Editing a minibinder against mycothiol acetyltransferase

The target was mycothiol acetyltransferase from Actinomycetes, possibly a single domain of it.

Target sequence: MATATVRPATDDDVDAIMGIQDRTWRTAYAGLLPEEAFASLTSDAARSHWTDAVHAGDGFHLLVALEGDEIVGFAAAARYAGAGDLSIAEVSALLVEPRWGRRGHGGRLLATAATALRAAGEQTGRVWVPEADAASRGFYARAGWEPDGAVRTLDTGTGTIREIRMAGTLDLRLVE

Starting binder: DLSLEFWLLRLFFIAFYYARKYFGDSKFKFKSNNEDDRRFFKEFIKFMKKYFEENKNINFKKMFKEFMEEYKEKYG

Here is the predicted structure of the unmutated complex.
Amino acid sequence: MATATVRPATDDDVDAIMGIQDRTWRTAYAGLLPEEAFASLTSDAARSHWTDAVHAGDGFHLLVALEGDEIVGFAAAARYAGAGDLSIAEVSALLVEPRWGRRGHGGRLLATAATALRAAGEQTGRVWVPEADAASRGFYARAGWEPDGAVRTLDTGTGTIREIRMAGTLDLRLVE
Amino acid sequence: DLSLEFWLLRLFFIAFYYARKYFGDSKFKFKSNNEDDRRFFKEFIKFMKKYFEENKNINFKKMFKEFMEEYKEKYG
């Protein structure tokens, strides 16, 4: 077993991050979006934003999970800007290559992000997940998070995607 | 900019694709020398983030129409 680690992303990681997003979302949204929609995931626009995310600093956390030298997952999380006086953070993305799933990379990503967010003063985490994505819902439930009652529906004109918000403490409980 | 977190969400992926079809690709070019296009893109991201927080049912065509009315009122 090679070393499994989590660390902050660097510029050299951008292509790997984009690749993970493209592969996971292309699979997850097959049949829900036209094929040309996925081209945006590898566009110059996407590259620019991932590069900005690497250098955002100041409470924005972009982390990569490694198996040995291979980047196999990433997470992005930050304080929720609309929180006002509340100590709320949002997980914007947490994706692991399917072939590396169920090997703890997702948990290490979430735990590392949660630790950094708590150190910055945040107490609650939130994430939007597709309601139909049982694997993601199960993952956040095992971290102690629950649906918080917020739901939304995205009508693309060619289909709809229903999402639920899950929330819980950033003081994560280890379940293993 | 806080728009970074929006770009990382599924909403950005889906919305950006349909926005380009609705407004045309030129409005969504990065590193544009055109100040008006940079402003349009920035305002679009800001509007969409607020819209998604305020609305439970997101119809992208309706949302884009509302954005354009607000943008024209602010910038002519």

All structures and outcomes here came from computation, and no affinity was measured.

In round 1, Leu9Ser+Phe41Leu was predicted to bind more tightly than the starting binder and became the running best. Binder residue 9 only grazed target Trp25 in either form, and residue 41 had no lasting target contact. The pose shifted, bringing binder Leu4 against target Phe60 and binder Trp7 against target Gln21 and Ala46. The benefit may therefore have been indirect.

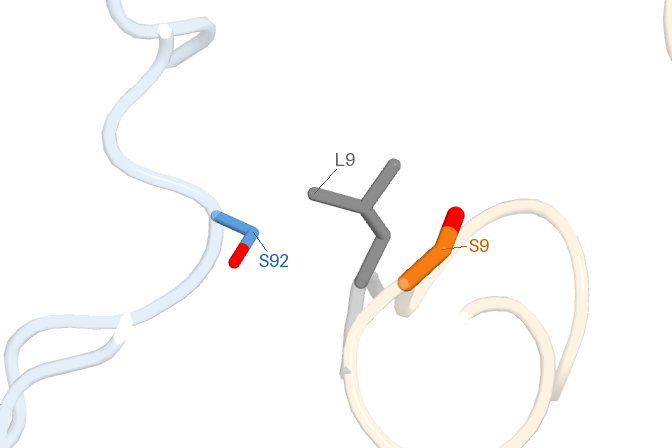
Leu9Ser near target Ser92, with the old side chain gray, the new one orange and target residues blue. Dashes in these pictures mark polar contacts in a single prediction; the text counts only contacts that most of the models share.

For Leu4Ile+Leu8Met in round 2, the predicted binding outlook was neutral, and the running best stood. Binder Ile4 kept leucine's contacts with target Ala53 and Phe60. Met8 still met target Trp50, Ala76 and Ser92 but lost Phe60. This largely nonpolar patch seemed to accept other hydrophobic side chains of similar size.

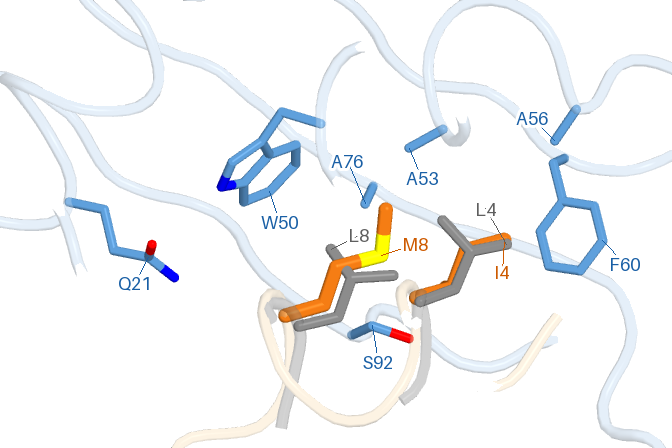
Leu8Met and Leu4Ile among target Trp50, Ala53, Phe60, Ala76 and Ser92.

After Leu8Ile+Leu11Asn+Ile58Val in round 3, the binder was expected to bind about as before, and the edits were set aside. It took a different pose, with Ile8 against target His49 and Trp50. Binder residue 11 left target Arg152 and Leu154, and residue 58 lost Leu154 and its backbone hydrogen bonds to target Thr153 and Asp155. The contacts did not explain why these losses cost so little.

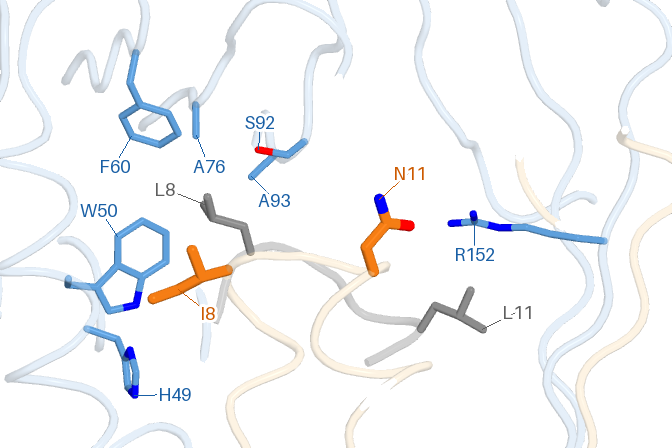
Leu8Ile and Leu11Asn with target His49, Trp50, Phe60 and Arg152.

In round 4, Leu11Asn+Ile58Val+Phe60His gave predicted binding equivalent to the running best, which was retained. Binder Asn11 only brushed target Arg152, while Val58 and His60 let go of the target strand from Thr153 to Asp155. The pose again differed, so the tie said little about how these side chains would suit the earlier arrangement.

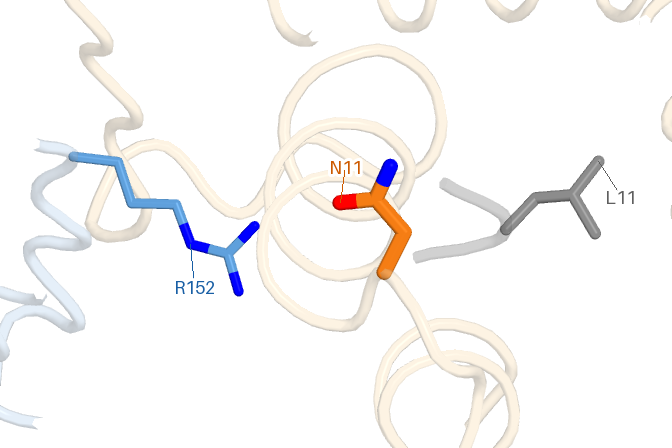
Leu11Asn beside target Arg152, with the old binder overlaid on the new pose.

The computed outlook for Trp7Pro+Leu11Tyr+Asn57Thr in round 5 was strongly negative, and the edits were dropped. No reliable complex emerged. Binder Trp7 had lain against target Ser40, Ala45, Ala46 and His49, and Leu11 against target Arg152 and Leu154. Proline may have distorted the first helix, or tyrosine may have been too large, but neither was tested alone.

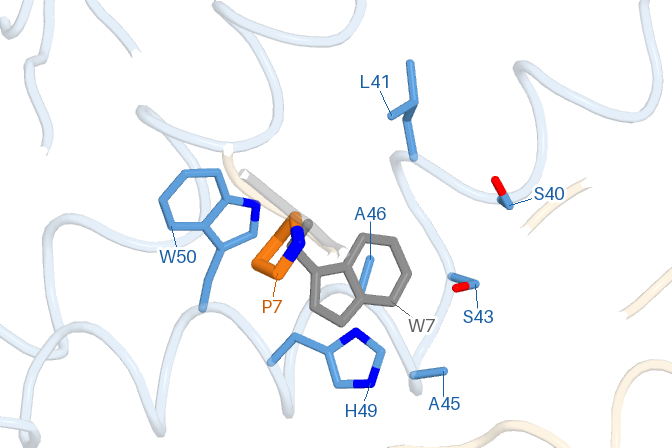
Trp7Pro with target Ser40, Ala45, Ala46 and His49.

After Trp7Val+Phe60Val+Phe64Ile in round 6, the binder was predicted to bind more tightly, and it became the running best. Val7 touched only target His49, so tryptophan's wider contacts were apparently dispensable. Binder Val60 kept target Leu154 and the backbone hydrogen bond to Asp155, and added Thr156. Residue 64 stayed off the target, while binder Ile14 gained target Ile161. No single edit could be credited.

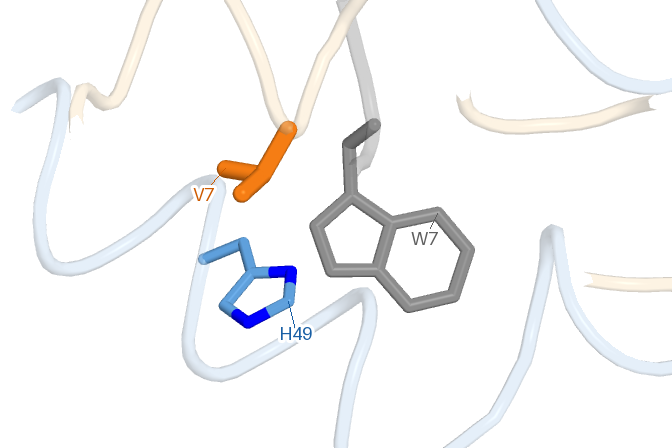
Trp7Val beside target His49, with the old binder overlaid on the new pose.

In round 7, Ile14Val+Tyr18Val+Glu53Asn produced far looser predicted binding than the running best and was discarded. The binder could not be placed with confidence. Its Ile14 had bridged target Leu33, Leu154 and Ile161, and its Tyr18 had hydrogen-bonded to target Thr158 and the Leu32 backbone. Two valines plausibly lacked the reach, and could not replace the hydroxyl. Binder Glu53 had only skimmed target Tyr80.

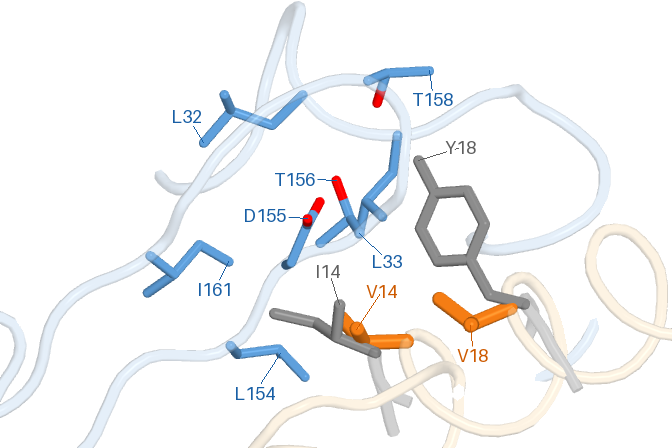
Ile14Val and Tyr18Val among target Leu32, Leu33, Leu154, Thr158 and Ile161.

For Phe13Leu+Ala15Phe+Arg20Leu in round 8, the modelled outlook was strongly negative, leaving the running best unchanged. Binder Phe13 had nestled among target Trp25, Leu33, Phe38 and Leu41. In a shifted pose, Leu13 met target Ser40 and Ala46 instead. Binder Phe15 scarcely reached target Leu154, and Leu20 made no stable contact. Vacating the hydrophobic cluster was a plausible cause.

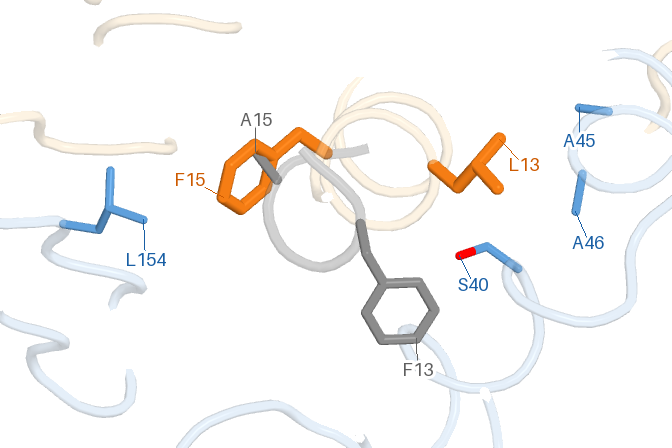
Phe13Leu and Ala15Phe with target Ser40, Ala46 and Leu154, the old binder overlaid on the new pose.

After Leu4Phe+Leu11Pro+Lys56Thr in round 9, the binder was expected to bind much more loosely, and the edits were rejected. In a different pose, binder residue 4 left target Ala53 and Phe60, and residue 56 lost its backbone bond to target Thr153. Pro11 gave up leucine's contacts with target Arg152, Leu154, Ile161 and Glu163, perhaps because proline disturbed the second helix.

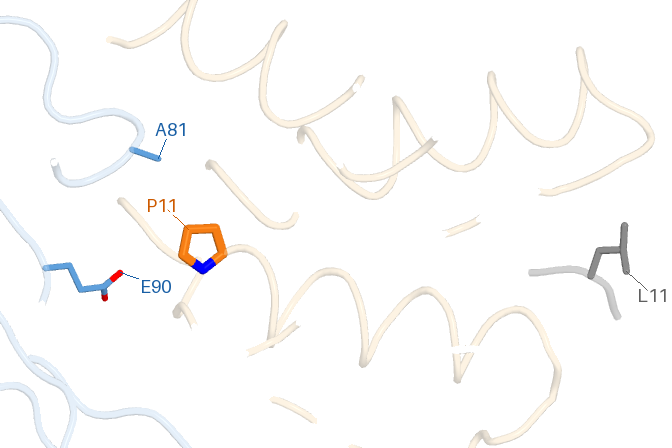
Leu11Pro near target Ala81 and Glu90, with the old binder overlaid on the new pose.

In round 10, Leu8Val+Leu11Trp+Ala15Phe was predicted to bind more loosely than the running best and was not kept. Binder Val8 still touched target Trp50 and added Ser92. Trp11 lost target Ile161 but gained Thr153 and a hydrogen bond to Glu163, and Phe15 stayed against target Leu154. Two large rings may have crowded that strand, though the contacts gave no clear explanation.

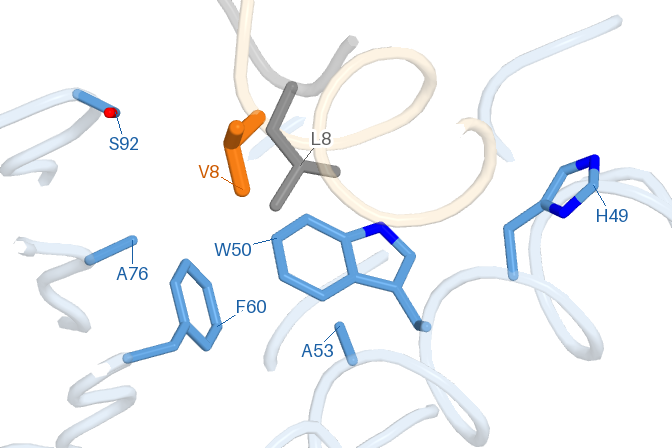
Leu8Val with target Trp50, Phe60, Ala76 and Ser92.

The predicted outlook for Arg10Tyr+Lys21Gln+Ile58Arg in round 11 was strongly negative, and the running best stood. No dependable pose was found. Binder Arg10 had rested against target Trp25 and Tyr29, hydrogen-bonded to Tyr29 and the Trp128 backbone, and formed a salt bridge with Glu163. A rigid ring might fit poorly there, as might a charge at binder position 58 beside target Leu154. Binder Lys21 had been off the interface.

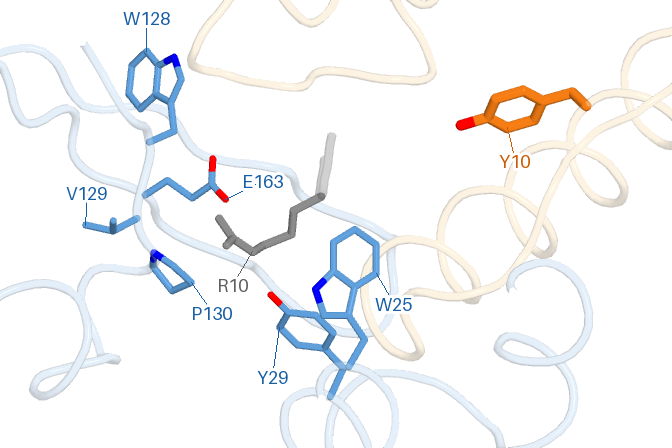
Arg10Tyr overlaid on the earlier pose, with target Trp25, Tyr29, Trp128 and Glu163.

After Arg10Ile+Lys56Gln+Asn57Leu in round 12, the binder was expected to bind much as before, and the edits were not adopted. Ile10 stayed against target Trp25 and Tyr29 without arginine's polar bonds. Binder Gln56 preserved the backbone bond to target Thr153, and Leu57 replaced a hydrogen bond to that residue with packing. The salt bridge thus seemed nonessential, at least in this combination.

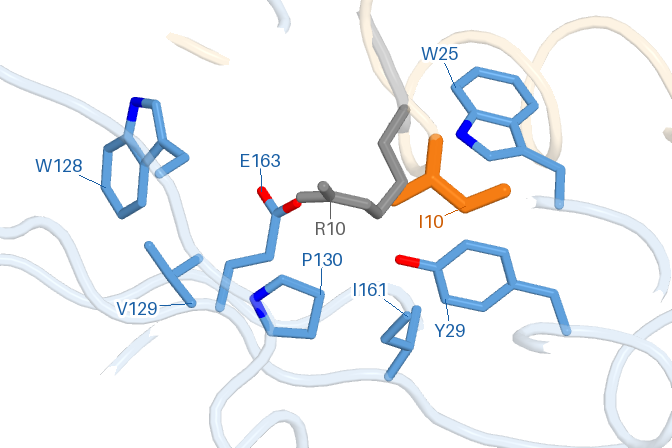
Arg10Ile among target Trp25, Tyr29, Trp128 and Glu163.

In round 13, Phe23Tyr+Ile45Arg gave looser predicted binding than the running best and was dropped. Neither binder position had held the target before, and Tyr23 still did not. Arg45 formed a salt bridge with target Asp52, but binder Leu4 lost target Ala53, and binder Leu11 lost target Arg152 and Glu163. The new charge pair may have come at the expense of packing elsewhere.

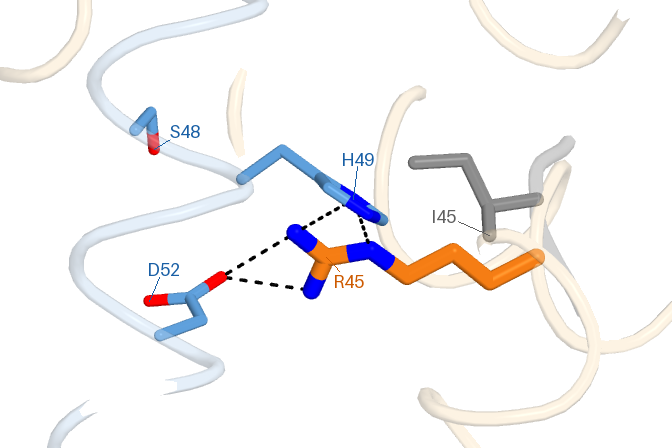
Ile45Arg with target Ser48, His49 and Asp52, the old binder overlaid on the new pose.

For Glu53Ala+Asn57Gln+Ile58Tyr in round 14, the computed outlook was strongly negative, and the edits were discarded. The complex was too uncertain to interpret. Binder Glu53 had made only marginal contact, but Asn57 had hydrogen-bonded to target Thr153, and Ile58 had paired with the target strand beside Leu154. As with arginine earlier, a large side chain at 58 may have disrupted that pairing.

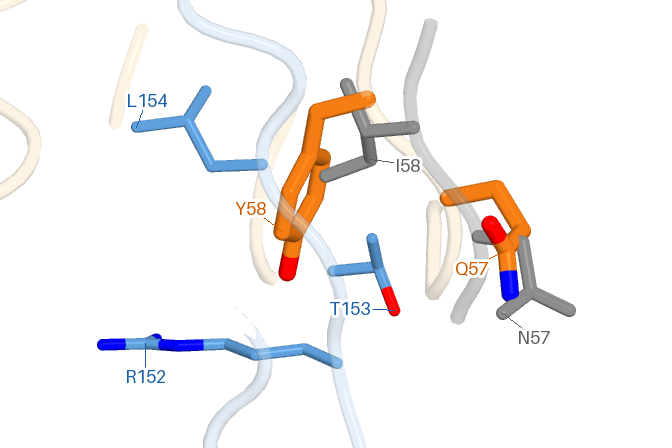
Ile58Tyr and Asn57Gln beside target Arg152, Thr153 and Leu154.

After Arg20Lys+Asn57Ile+Val60Phe in round 15, the binder was predicted to bind more tightly and became the running best. Lys20 lost faint contacts with target Ala37 and Ser40, and Ile57 only grazed target Thr153. The restored binder Phe60 kept target Leu154 and the Asp155 backbone bond but lost Thr156. Binder Phe13 gained target Ala37, while binder Arg10 came near the like charge of target Arg152. These mixed changes did not account for the gain.

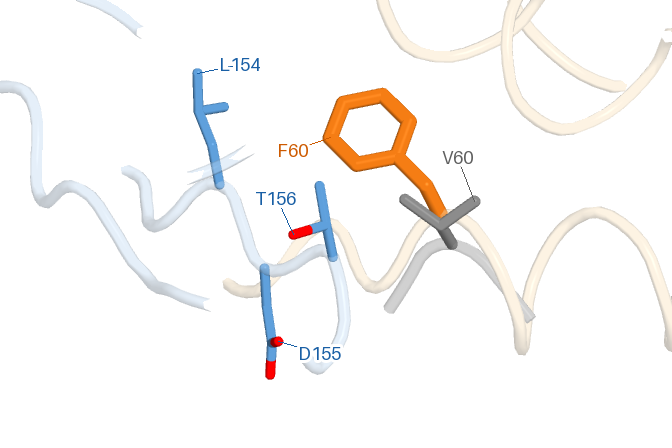
Val60Phe with target Leu154, Asp155 and Thr156.

In round 16, Leu4Phe+Phe6Asn+Phe52Met produced far looser predicted binding than the running best and was rejected. Binder Phe4 added target Asp52 and Ala56 to leucine's contacts, but Asn6 lost target His49, and binder Tyr17 lost target Leu33 and its hydrogen bond to Glu36. Binder residue 52 remained off the target. Removing two aromatic rings might also have unsettled the binder's fold.

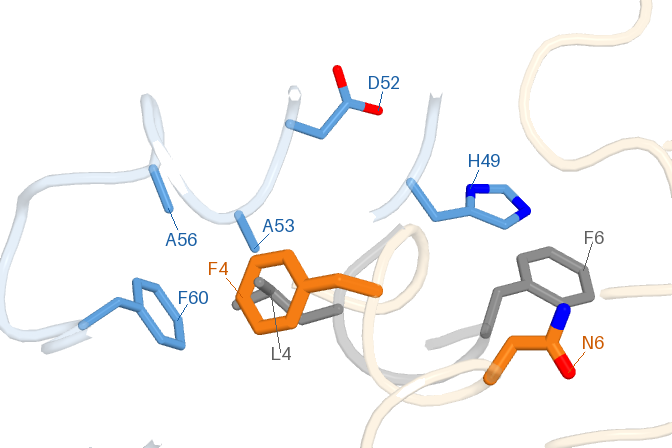
Leu4Phe and Phe6Asn with target His49, Asp52, Ala53, Ala56 and Phe60.

The modelled outlook for Leu4Phe+Leu8Ser+Ile45Arg in round 17 was strongly negative, and the running best held. Binder Phe4 again spread over more of the target, and Arg45 again paired with target Asp52. Ser8, however, gave up target Trp50, Phe60 and Ala76, probably being too small and polar for that patch. The pose shifted, and binder Phe13 left target Leu33 and Ala37.

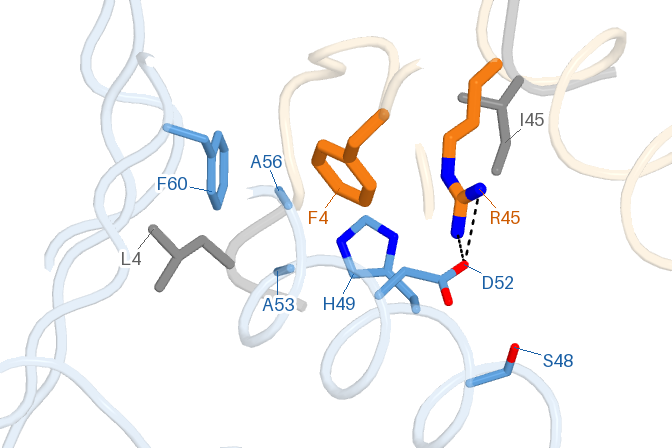
Leu4Phe and Ile45Arg with target Asp52, Ala53, Ala56 and Phe60, the old binder overlaid on the new pose.

After Asp37Leu+Ile45Arg in round 18, the binder was expected to bind much more loosely, and the edits were not kept. Both positions gained contacts, Leu37 with target Ala45 and Arg45 with target Asp52. Yet the pose shifted, separating binder Leu4 from target Ala53, binder Arg10 from packing with target Tyr29, and binder Leu11 from target Arg152. The new contacts apparently did not make up for the old.

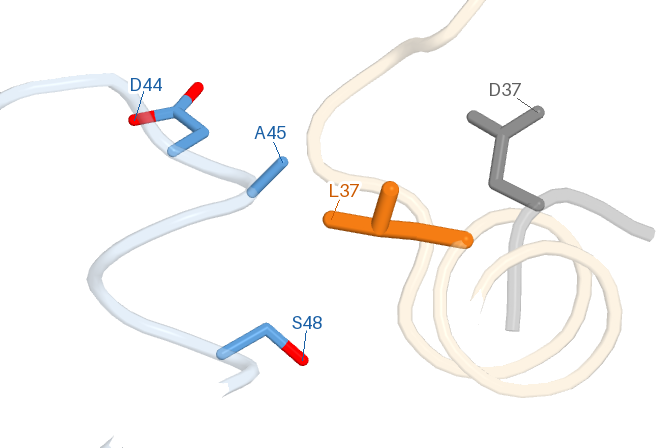
Asp37Leu with target Asp44, Ala45 and Ser48, the old binder overlaid on the new pose.

The overall best came from round 15 and carried Trp7Val+Leu9Ser+Arg20Lys+Phe41Leu+Asn57Ile+Phe64Ile. Its interface was modelled with confidence, and its predicted binding was far better than that of the start.

Final binder: DLSLEFVLSRLFFIAFYYAKKYFGDSKFKFKSNNEDDRRFLKEFIKFMKKYFEENKIINFKKMIKEFMEEYKEKYG

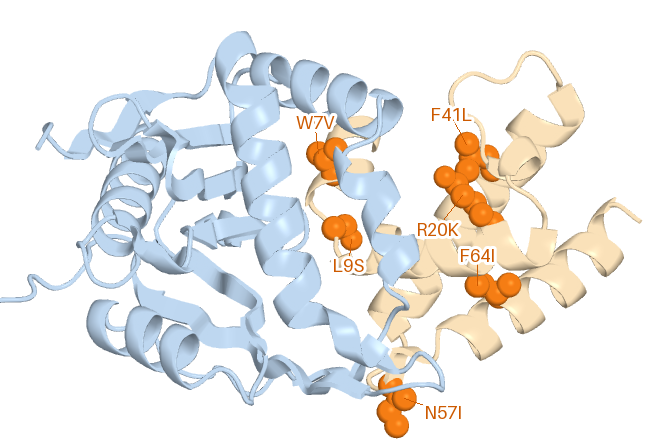
The final complex, with the target pale blue, the binder pale orange and side chains that differ from the start as orange spheres.

The predictions favored medium-sized aliphatic side chains at binder positions 4 and 8, over target Trp50, Ala53 and Phe60, with valine sufficient at 7 beside target His49. In the second helix they favored Phe13 in the target cluster of Trp25, Leu33, Phe38 and Leu41, Ile14 and Tyr18 against target Leu33, and Leu11 against target Leu154. Position 10 took arginine or isoleucine against target Trp25 and Tyr29. Binder residues 56, 58 and 60 supplied backbone bonds to target Thr153 and Asp155, with isoleucine at 58 and phenylalanine or valine at 60 covering Leu154.

The predictions disfavored designs with proline at binder position 7 or 11, aromatic rings at 4, 11 or 15, serine at 8, smaller side chains at 13, 14 and 18, or large ones at 58. Arg45 appeared only in poorer designs despite its salt bridge. Since every edit came in combination, these preferences remained inferences, but they suggested that preserving hydrophobic fit and strand pairing mattered more than adding contacts.